# Reshaping a helical minibinder against a Vibrio lipoprotein

The starting design is an 84-residue minibinder of three helices, and its second helix makes most of the contacts with the target, a lipoprotein from Vibrio.

Target sequence: MKINALFPALFSALALMSGCSDVVSDEYSTYAQAKDERLFDRGWLPDILPEATVKIEVNNDLDANTSEGSFIINQSALSEFIGQLKPAESNNQFQFVDGDNVWVFKVGDDNLVSYTLNKREG

Starting design: SLEAQAEAIVKAVEGYDAYELKQAIIPVYQQLDLFKHKLKQAEEALRTGKGGQKEVDLAKALREQIYVAETAIEKLEKMLKELQ

In silico complex, binder last:
Amino acid sequence: MKINALFPALFSALALMSGCSDVVSDEYSTYAQAKDERLFDRGWLPDILPEATVKIEVNNDLDANTSEGSFIINQSALSEFIGQLKPAESNNQFQFVDGDNVWVFKVGDDNLVSYTLNKREG
Amino acid sequence: SLEAQAEAIVKAVEGYDAYELKQAIIPVYQQLDLFKHKLKQAEEALRTGKGGQKEVDLAKALREQIYVAETAIEKLEKMLKELQ
Repeated sequence: MKINALFPALFSALALMSGCSDVVSDEYSTYAQAKDERLFDRGWLPDILPEATVKIEVNNDLDANTSEGSFIINQSALSEFIGQLKPAESNNQFQFVDGDNVWVFKVGDDNLVSYTLNKREG
Repeated sequence: SLEAQAEAIVKAVEGYDAYELKQAIIPVYQQLDLFKHKLKQAEEALRTGKGGQKEVDLAKALREQIYVAETAIEKLEKMLKELQ
């Protein structure tokens, strides 16, 4: 059952607004802050990030329900983090799928991980 | 009523297991985030003189739907906690 099918009046109300950007940026200094502020419960990142993760930045597209951003993980947690993921199209890209959501993580220099969230195509 | 609308959302997930319920709550959270963002936009337009009656009506509708979504989330989170 899709819950958003129960909000048809809500979607109609939004048609009355001209679109400015609906991308909202948020920052969380630590994993604990992100969890306390329900980042993972709201579905923007999966709750698989190492607990020592810092400098979490998210840019959420509220119309498309997509996201992109970055975070920094400890070198010691990198192997375990990657172990929870599946390889993607390149040797530094990995994916995580949950429900309709697909995250692609790119492991860069200095343990900076960037990501995108998109809907599964089928 | 607004309360009835929130209860309809809760009834739609009656019988869900914990995973199904957790998955169903996410779109309600994301819809709430959108409504709050749009409400902020409407309120800014009104505060800066760029809005009129359309923005007043929209802000009122958004506040009502935010209440519905928050009420539904409160009930759904309680159900999820009881299943875990």

The binder's Ile9, Val28 and Phe35 rest against a hydrophobic stretch of the target, from Ile3 to Leu14. Its Tyr29, Gln30 and Asp33 meet a more polar patch around the target's Arg42 and Trp44.

All structures and binding outcomes here are computed, not measured. Every replacement is in the binder, and each mutant is compared with the reference, the best design so far.

## Isoleucine 26 to tyrosine

Problem: Ile26, in helix 2, lies against target Gly43. What does an aromatic ring do here?

Solution: The replacement is predicted to be harmful, so the starting design remains the reference. Tyr26 adds contact with target Asp41, but binder Tyr29 stops leaning on target Arg38, which may outweigh the gain.

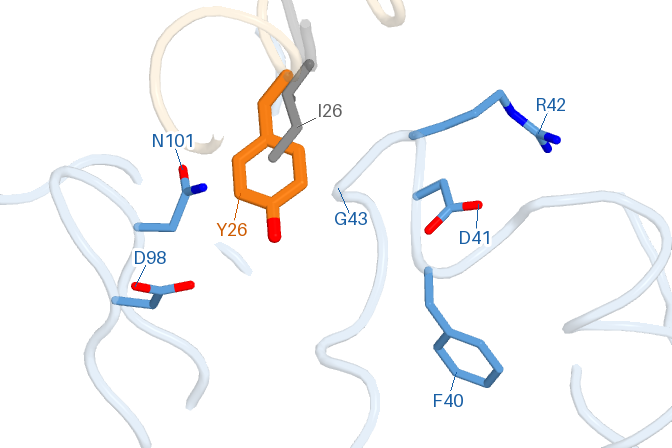
Isoleucine 26 to tyrosine near target Asp41 and Gly43, with the old side chain gray, the new one orange and target residues blue. Each close-up shows one of several predicted models, with close polar atoms joined by dashes; the text follows the consensus of the predictions, so the two can differ.

## Isoleucine 25 to leucine, isoleucine 26 to tyrosine, glutamine 31 to arginine, alanine 69 to leucine

Problem: Ile26 touches target Gly43 and Gln31 touches target Phe11, while Ile25 and Ala69 have no lasting target contact. How do these four replacements fare together?

Solution: They are predicted to be helpful, and the mutant becomes the reference. Tyr26 again reaches target Asp41, Arg31 grazes target Leu10 and Leu14, and Leu25 makes no steady contact. Leu69, in helix 3, meets target Leu10, a plausible hydrophobic gain, though no replacement can be credited alone.

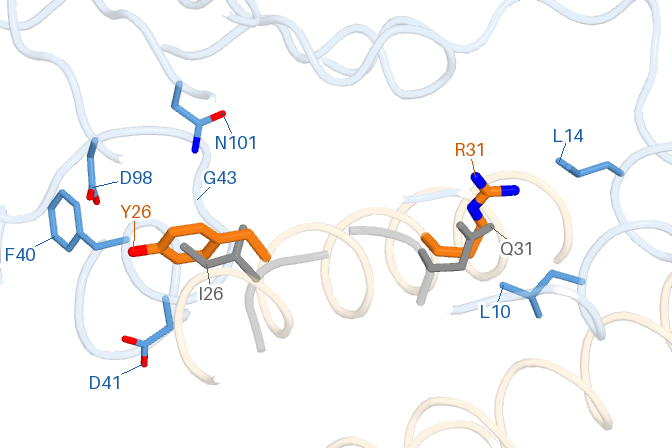
Isoleucine 26 to tyrosine and glutamine 31 to arginine, with target Leu10, Leu14, Asp41 and Gly43.

## Alanine 24 to isoleucine, arginine 31 to valine, leucine 58 to alanine, glutamate 77 to aspartate

Problem: Ala24 and Arg31 brush the target's hydrophobic stretch, Leu58 touches target Leu16, and Glu77 forms a salt bridge with target Arg38. What follows from enlarging the first and shortening the rest?

Solution: The prediction is very harmful, with no reliable placement of the binder, and the reference stays. Shorter side chains may fall short of their partners, but the cause cannot be isolated.

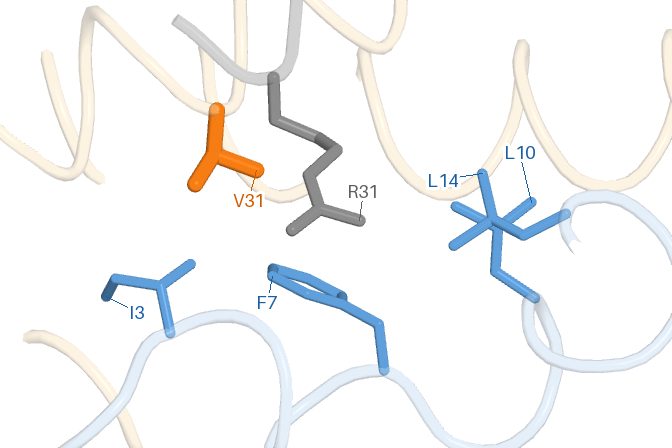
Arginine 31 to valine, with target Ile3, Phe7, Leu10 and Leu14.

## Histidine 37 to arginine

Problem: His37, in helix 2, nestles against target Asp22, Val24 and Leu62. Does arginine suit a site beside an aspartate?

Solution: This mutant is dropped, as the change is predicted to be very harmful and leaves the binding arrangement uncertain. The partly hydrophobic site probably prefers a compact ring to a long, charged chain.

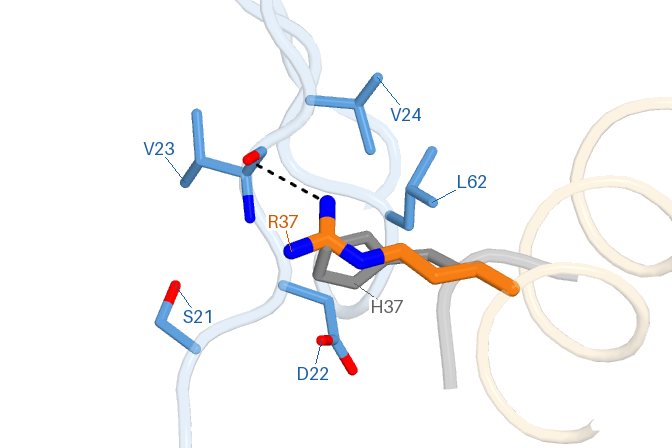
Histidine 37 to arginine, with target Asp22, Val24 and Leu62.

## Alanine 24 to tryptophan, phenylalanine 35 to tyrosine, lysine 38 to isoleucine

Problem: Ala24 grazes target Leu6, and Phe35 touches target Leu10, Ala13 and Met17. Lys38 lies along target Met17 and pairs with target Asp22. What do two larger rings and a lost charge bring?

Solution: The set is predicted to be very harmful and is discarded. Trp24 gains target Ile3, Leu6 and Phe7, but Tyr35 shifts to target Leu14 and Ile38 cannot form the salt bridge, a loss that may contribute.

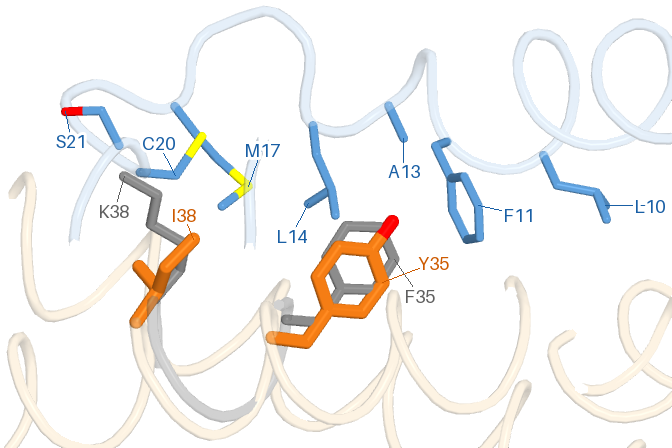
Phenylalanine 35 to tyrosine and lysine 38 to isoleucine, with target Leu10, Leu14 and Met17.

## Phenylalanine 35 to valine

Problem: Phe35 spans target Leu10, Ala13 and Met17 from helix 2. What happens with a smaller hydrophobic side chain?

Solution: Valine is predicted to be helpful and enters the reference. It keeps only target Leu10, but binder Gln41, Leu58 and Leu69 gain target Met17, Ala13 and Phe7, respectively. Less bulk probably lets the surfaces settle together.

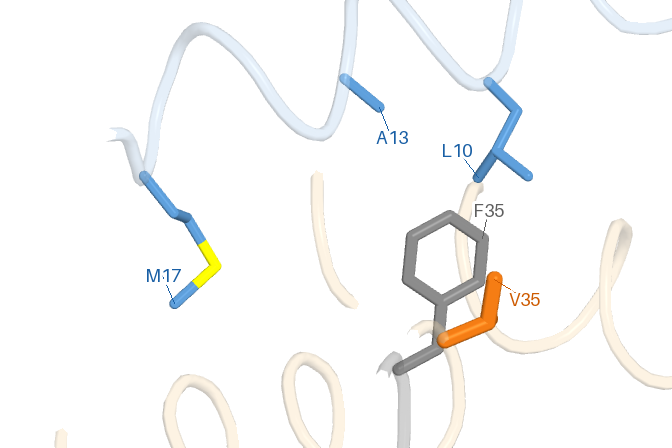
Phenylalanine 35 to valine, with target Leu10, Ala13 and Met17.

## Alanine 24 to aspartate, proline 27 to leucine, tyrosine 29 to arginine, glutamine 65 to methionine

Problem: Ala24 and Pro27 skim target Ile3 and Asn4, and Gln65 touches target Leu10. Tyr29 hydrogen-bonds to target Arg38 and rests on target Asp41 and Arg42. How does the combination do?

Solution: It is predicted to be very harmful, leaving the reference unchanged. Met65 finds new hydrophobic partners, but Arg29 puts positive charge near target Arg38, and Asp24 sits against the nonpolar target Ile3. Either mismatch could matter.

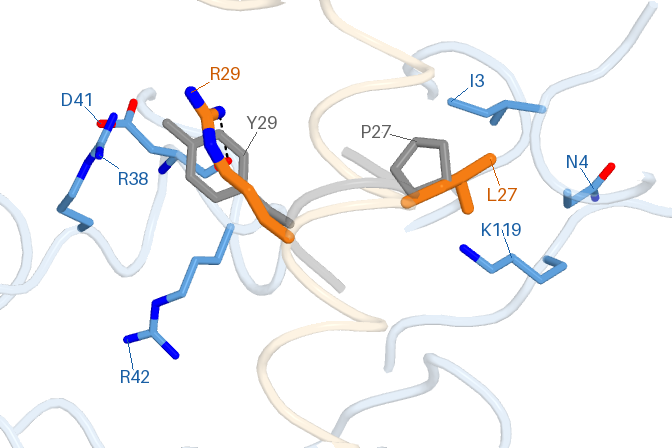
Tyrosine 29 to arginine and proline 27 to leucine, with target Ile3, Asn4, Arg38 and Arg42.

## Leucine 69 to alanine

Problem: Leu69 now touches target Phe7. What does restoring the original alanine do?

Solution: The reversal is predicted to be very harmful, so leucine stays. Ala69 still touches target Phe7, but binder Val35 loses target Leu10 and binder Gln41 loses target Met17. Leucine's bulk seems to support the wider fit.

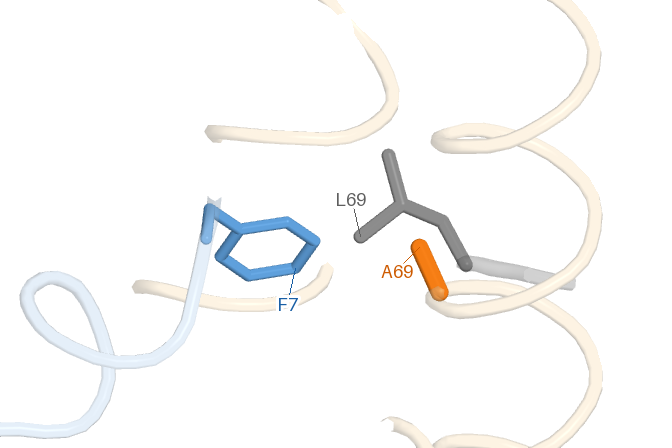
Leucine 69 to alanine, with target Phe7.

## Tyrosine 19 to serine, arginine 31 to glutamate, lysine 38 to arginine

Problem: Tyr19 hydrogen-bonds to target Asp98 and the Gly99 backbone, and Arg31 touches target Leu10. Lys38 contacts target Leu14, Met17 and Asp22. How do other polar side chains compare?

Solution: Predicted to be very harmful, these are not kept. Ser19 loses both hydrogen bonds, Glu31 lies against target Phe11, and Arg38 retains only the salt bridge. Charge pairing alone may not make up for the lost contacts.

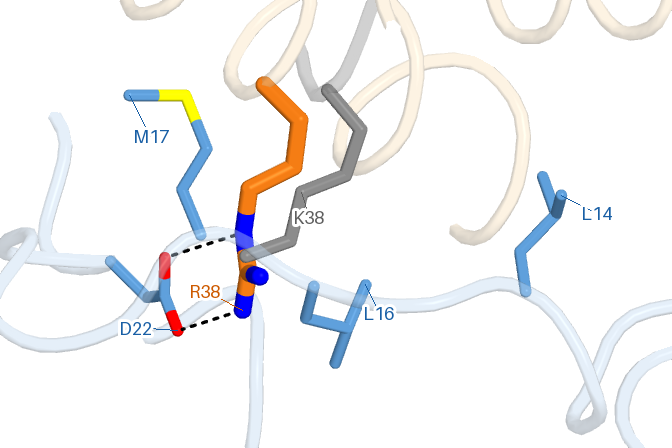
Lysine 38 to arginine, with target Leu14, Met17 and Asp22.

## Alanine 12 to glutamine, glutamate 74 to tyrosine, methionine 79 to arginine

Problem: Ala12, in helix 1, brushes target Leu6, while Glu74 and Met79, in helix 3, have no regular target partner. What effect do these replacements have?

Solution: They are predicted to be harmless, with no gain, so the reference stands. None of the new side chains steadily touches the target, which may be why, although some hydrophobic contacts lapse elsewhere.

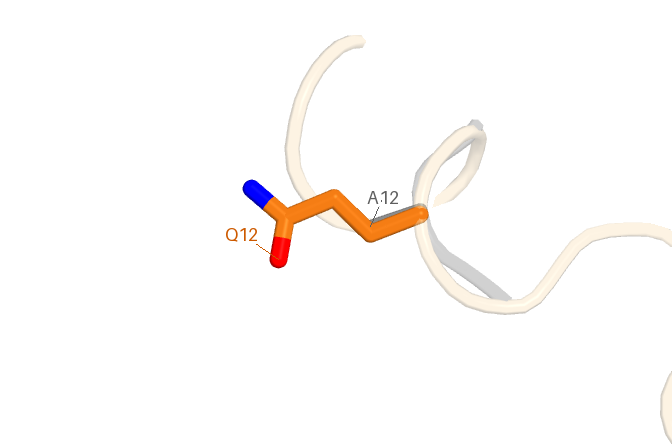
Alanine 12 to glutamine, with the old binder laid onto the new pose and no target residue near enough to draw.

## Proline 27 to lysine

Problem: Pro27, in helix 2, makes glancing contact with target Asn4. What does a flexible, charged side chain change?

Solution: Lysine is predicted to be harmless, but no better, and is not adopted. It touches target Ile3 without forming a salt bridge, apparently a roughly even exchange.

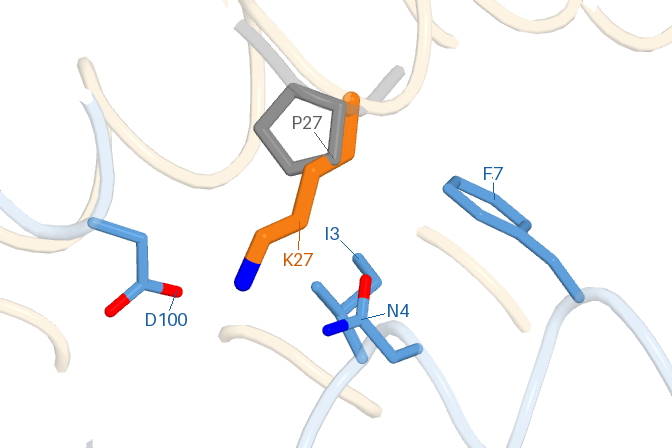
Proline 27 to lysine, with target Ile3 and Asn4.

## Glutamine 30 to glutamate

Problem: Gln30 hydrogen-bonds to the backbone of target Arg42 and sits against target Trp44 and Asn65. Can an acid of the same shape substitute?

Solution: The swap is predicted to be very harmful, yielding no dependable model of the complex, and glutamine stays. Glutamate cannot donate a hydrogen bond as the amide does, and its charge is probably costly to bury.

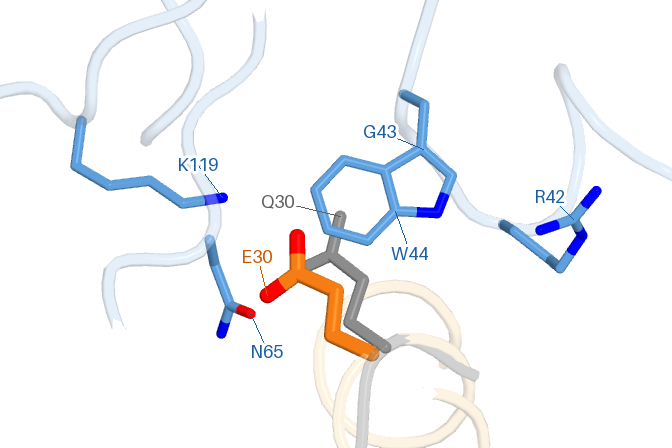
Glutamine 30 to glutamate, laid onto the earlier design's pose, with target Arg42, Trp44 and Asn65.

## Alanine 12 to glutamine, proline 27 to lysine, leucine 32 to alanine

Problem: Ala12 and Pro27 lightly touch target Leu6 and Asn4, and Leu32 has no lasting target contact. What happens when two familiar replacements join a new one?

Solution: The trio is predicted to be helpful and makes a new reference. Gln12 rests on target Leu6 and Lys27 on target Ile3, while binder Tyr26 takes over Tyr19's hydrogen bond to target Asp98. Ala32 has no steady partner, so any effect of it is probably indirect.

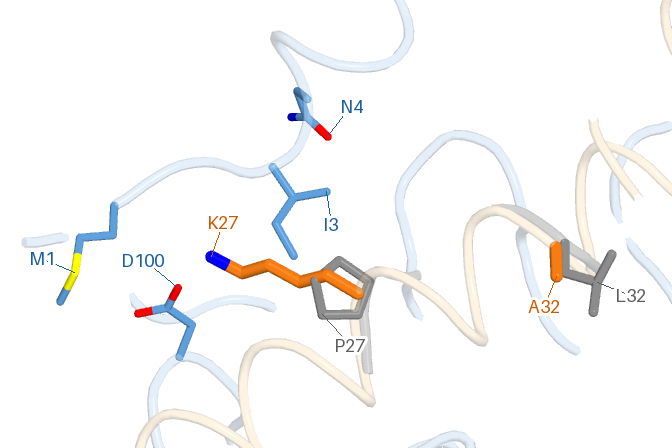
Proline 27 to lysine and leucine 32 to alanine, with target Ile3 and Asn4.

## Glutamine 12 to glycine, leucine 34 to lysine, glutamine 41 to lysine, glutamine 65 to lysine

Problem: Gln12 touches target Leu6, Leu34 target Leu14 and Leu62, and Gln65 target Leu10. Gln41 skims target Met17, Cys20 and Asp22. How do a glycine and three lysines fare?

Solution: The outcome is predicted to be very harmful, and the reference holds. Lys34 and Lys41 pair with target Asp63 and Asp22, but the binder shifts, its Lys38 loses target Met17 and Asp22, and Gly12 and Lys65 lose contact. The new salt bridges seem not to repay these losses.

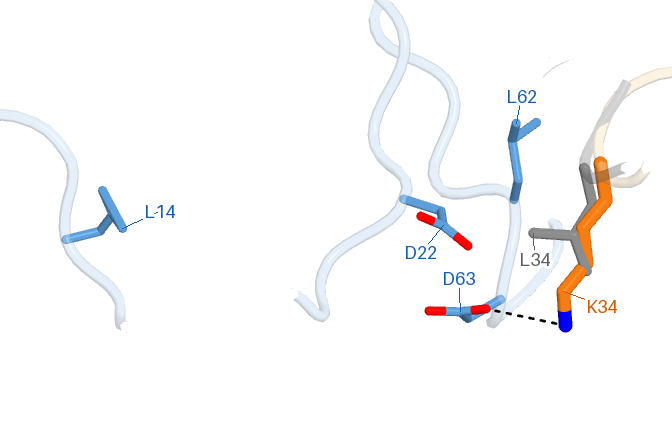
Leucine 34 to lysine, with target Leu14, Leu62 and Asp63.

## Glutamine 12 to methionine, tyrosine 19 to glutamine, arginine 31 to tyrosine

Problem: Gln12 touches target Leu6, Tyr19 hydrogen-bonds to the backbone of target Gly99, and Arg31 lies on target Phe7. What do these exchanges bring?

Solution: Together they are predicted to be helpful and are carried forward. Met12 covers target Met1 and Leu6, and Tyr31 meets target Ile3 and Asn4. Gln19 hydrogen-bonds to target Asp98, which also gains a salt bridge with binder Lys22. Matching chemistry at both patches may explain the shared gain.

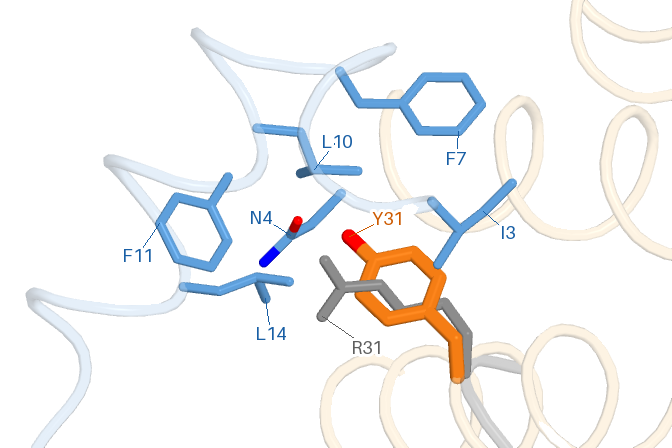
Arginine 31 to tyrosine, with target Ile3, Asn4 and Phe7.

## Lysine 22 to histidine, alanine 24 to tryptophan, aspartate 33 to methionine

Problem: Lys22 pairs with target Asp98, and Ala24 touches target Met1. Asp33 pairs with target Arg42 and hydrogen-bonds to target Trp44. What results from replacing all three?

Solution: This is predicted to be very harmful, with no trustworthy position for the binder, so the reference remains. Removing two salt bridges is a plausible cause, though tryptophan's bulk could contribute.

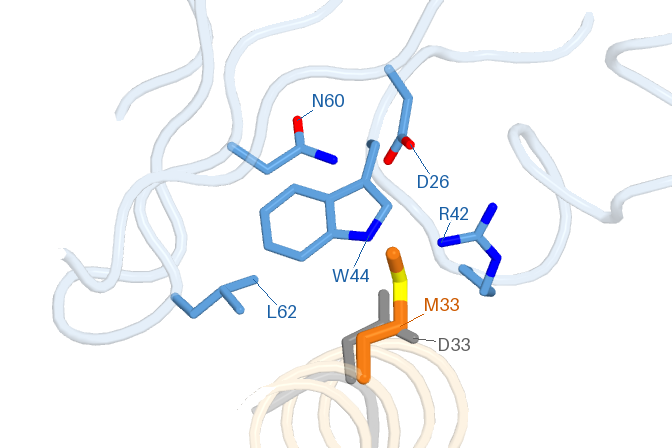
Aspartate 33 to methionine, laid onto the earlier design's pose, with target Arg42 and Trp44.

## What this target wants from a binder

The best design is the reference carrying Met12, Gln19 and Tyr31. It is predicted to be far better than the start, with a confidently modelled interface.

Final design: SLEAQAEAIVKMVEGYDAQELKQALYKVYQYADLVKHKLKQAEEALRTGKGGQKEVDLAKALREQIYVLETAIEKLEKMLKELQ

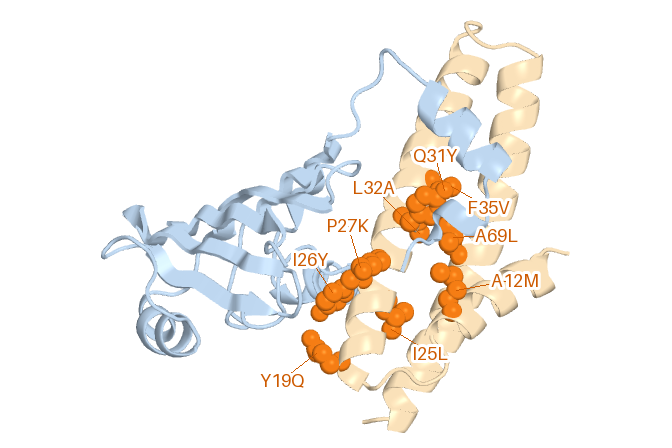
The final complex, with the target pale blue, the binder pale orange and side chains that differ from the start as orange spheres.

The predictions favor a polar core on helix 2: an amide at Gln30 for the backbone of target Arg42, and a compact ring at His37 against target Asp22, Val24 and Leu62. They also favor keeping binder Tyr29 and Glu77 at target Arg38, Asp33 at target Arg42, and Lys38 at target Asp22, although these were only replaced in groups. Binder Gln19, Lys22, Gln23 and Tyr26 supply hydrogen bond donors and positive charge around target Asp98.

Along the target's hydrophobic stretch, the predictions favor nonpolar surface of the proper size: Ile9, Met12 and Tyr31, with a small valine at binder position 35 and a full leucine at 69. They disfavor glutamate at 30, arginine at 37 and alanine at 69. Less certainly, they argue against enlarging Ala24, placing positive charge near target Arg38, or trading hydrophobic contacts for extra salt bridges.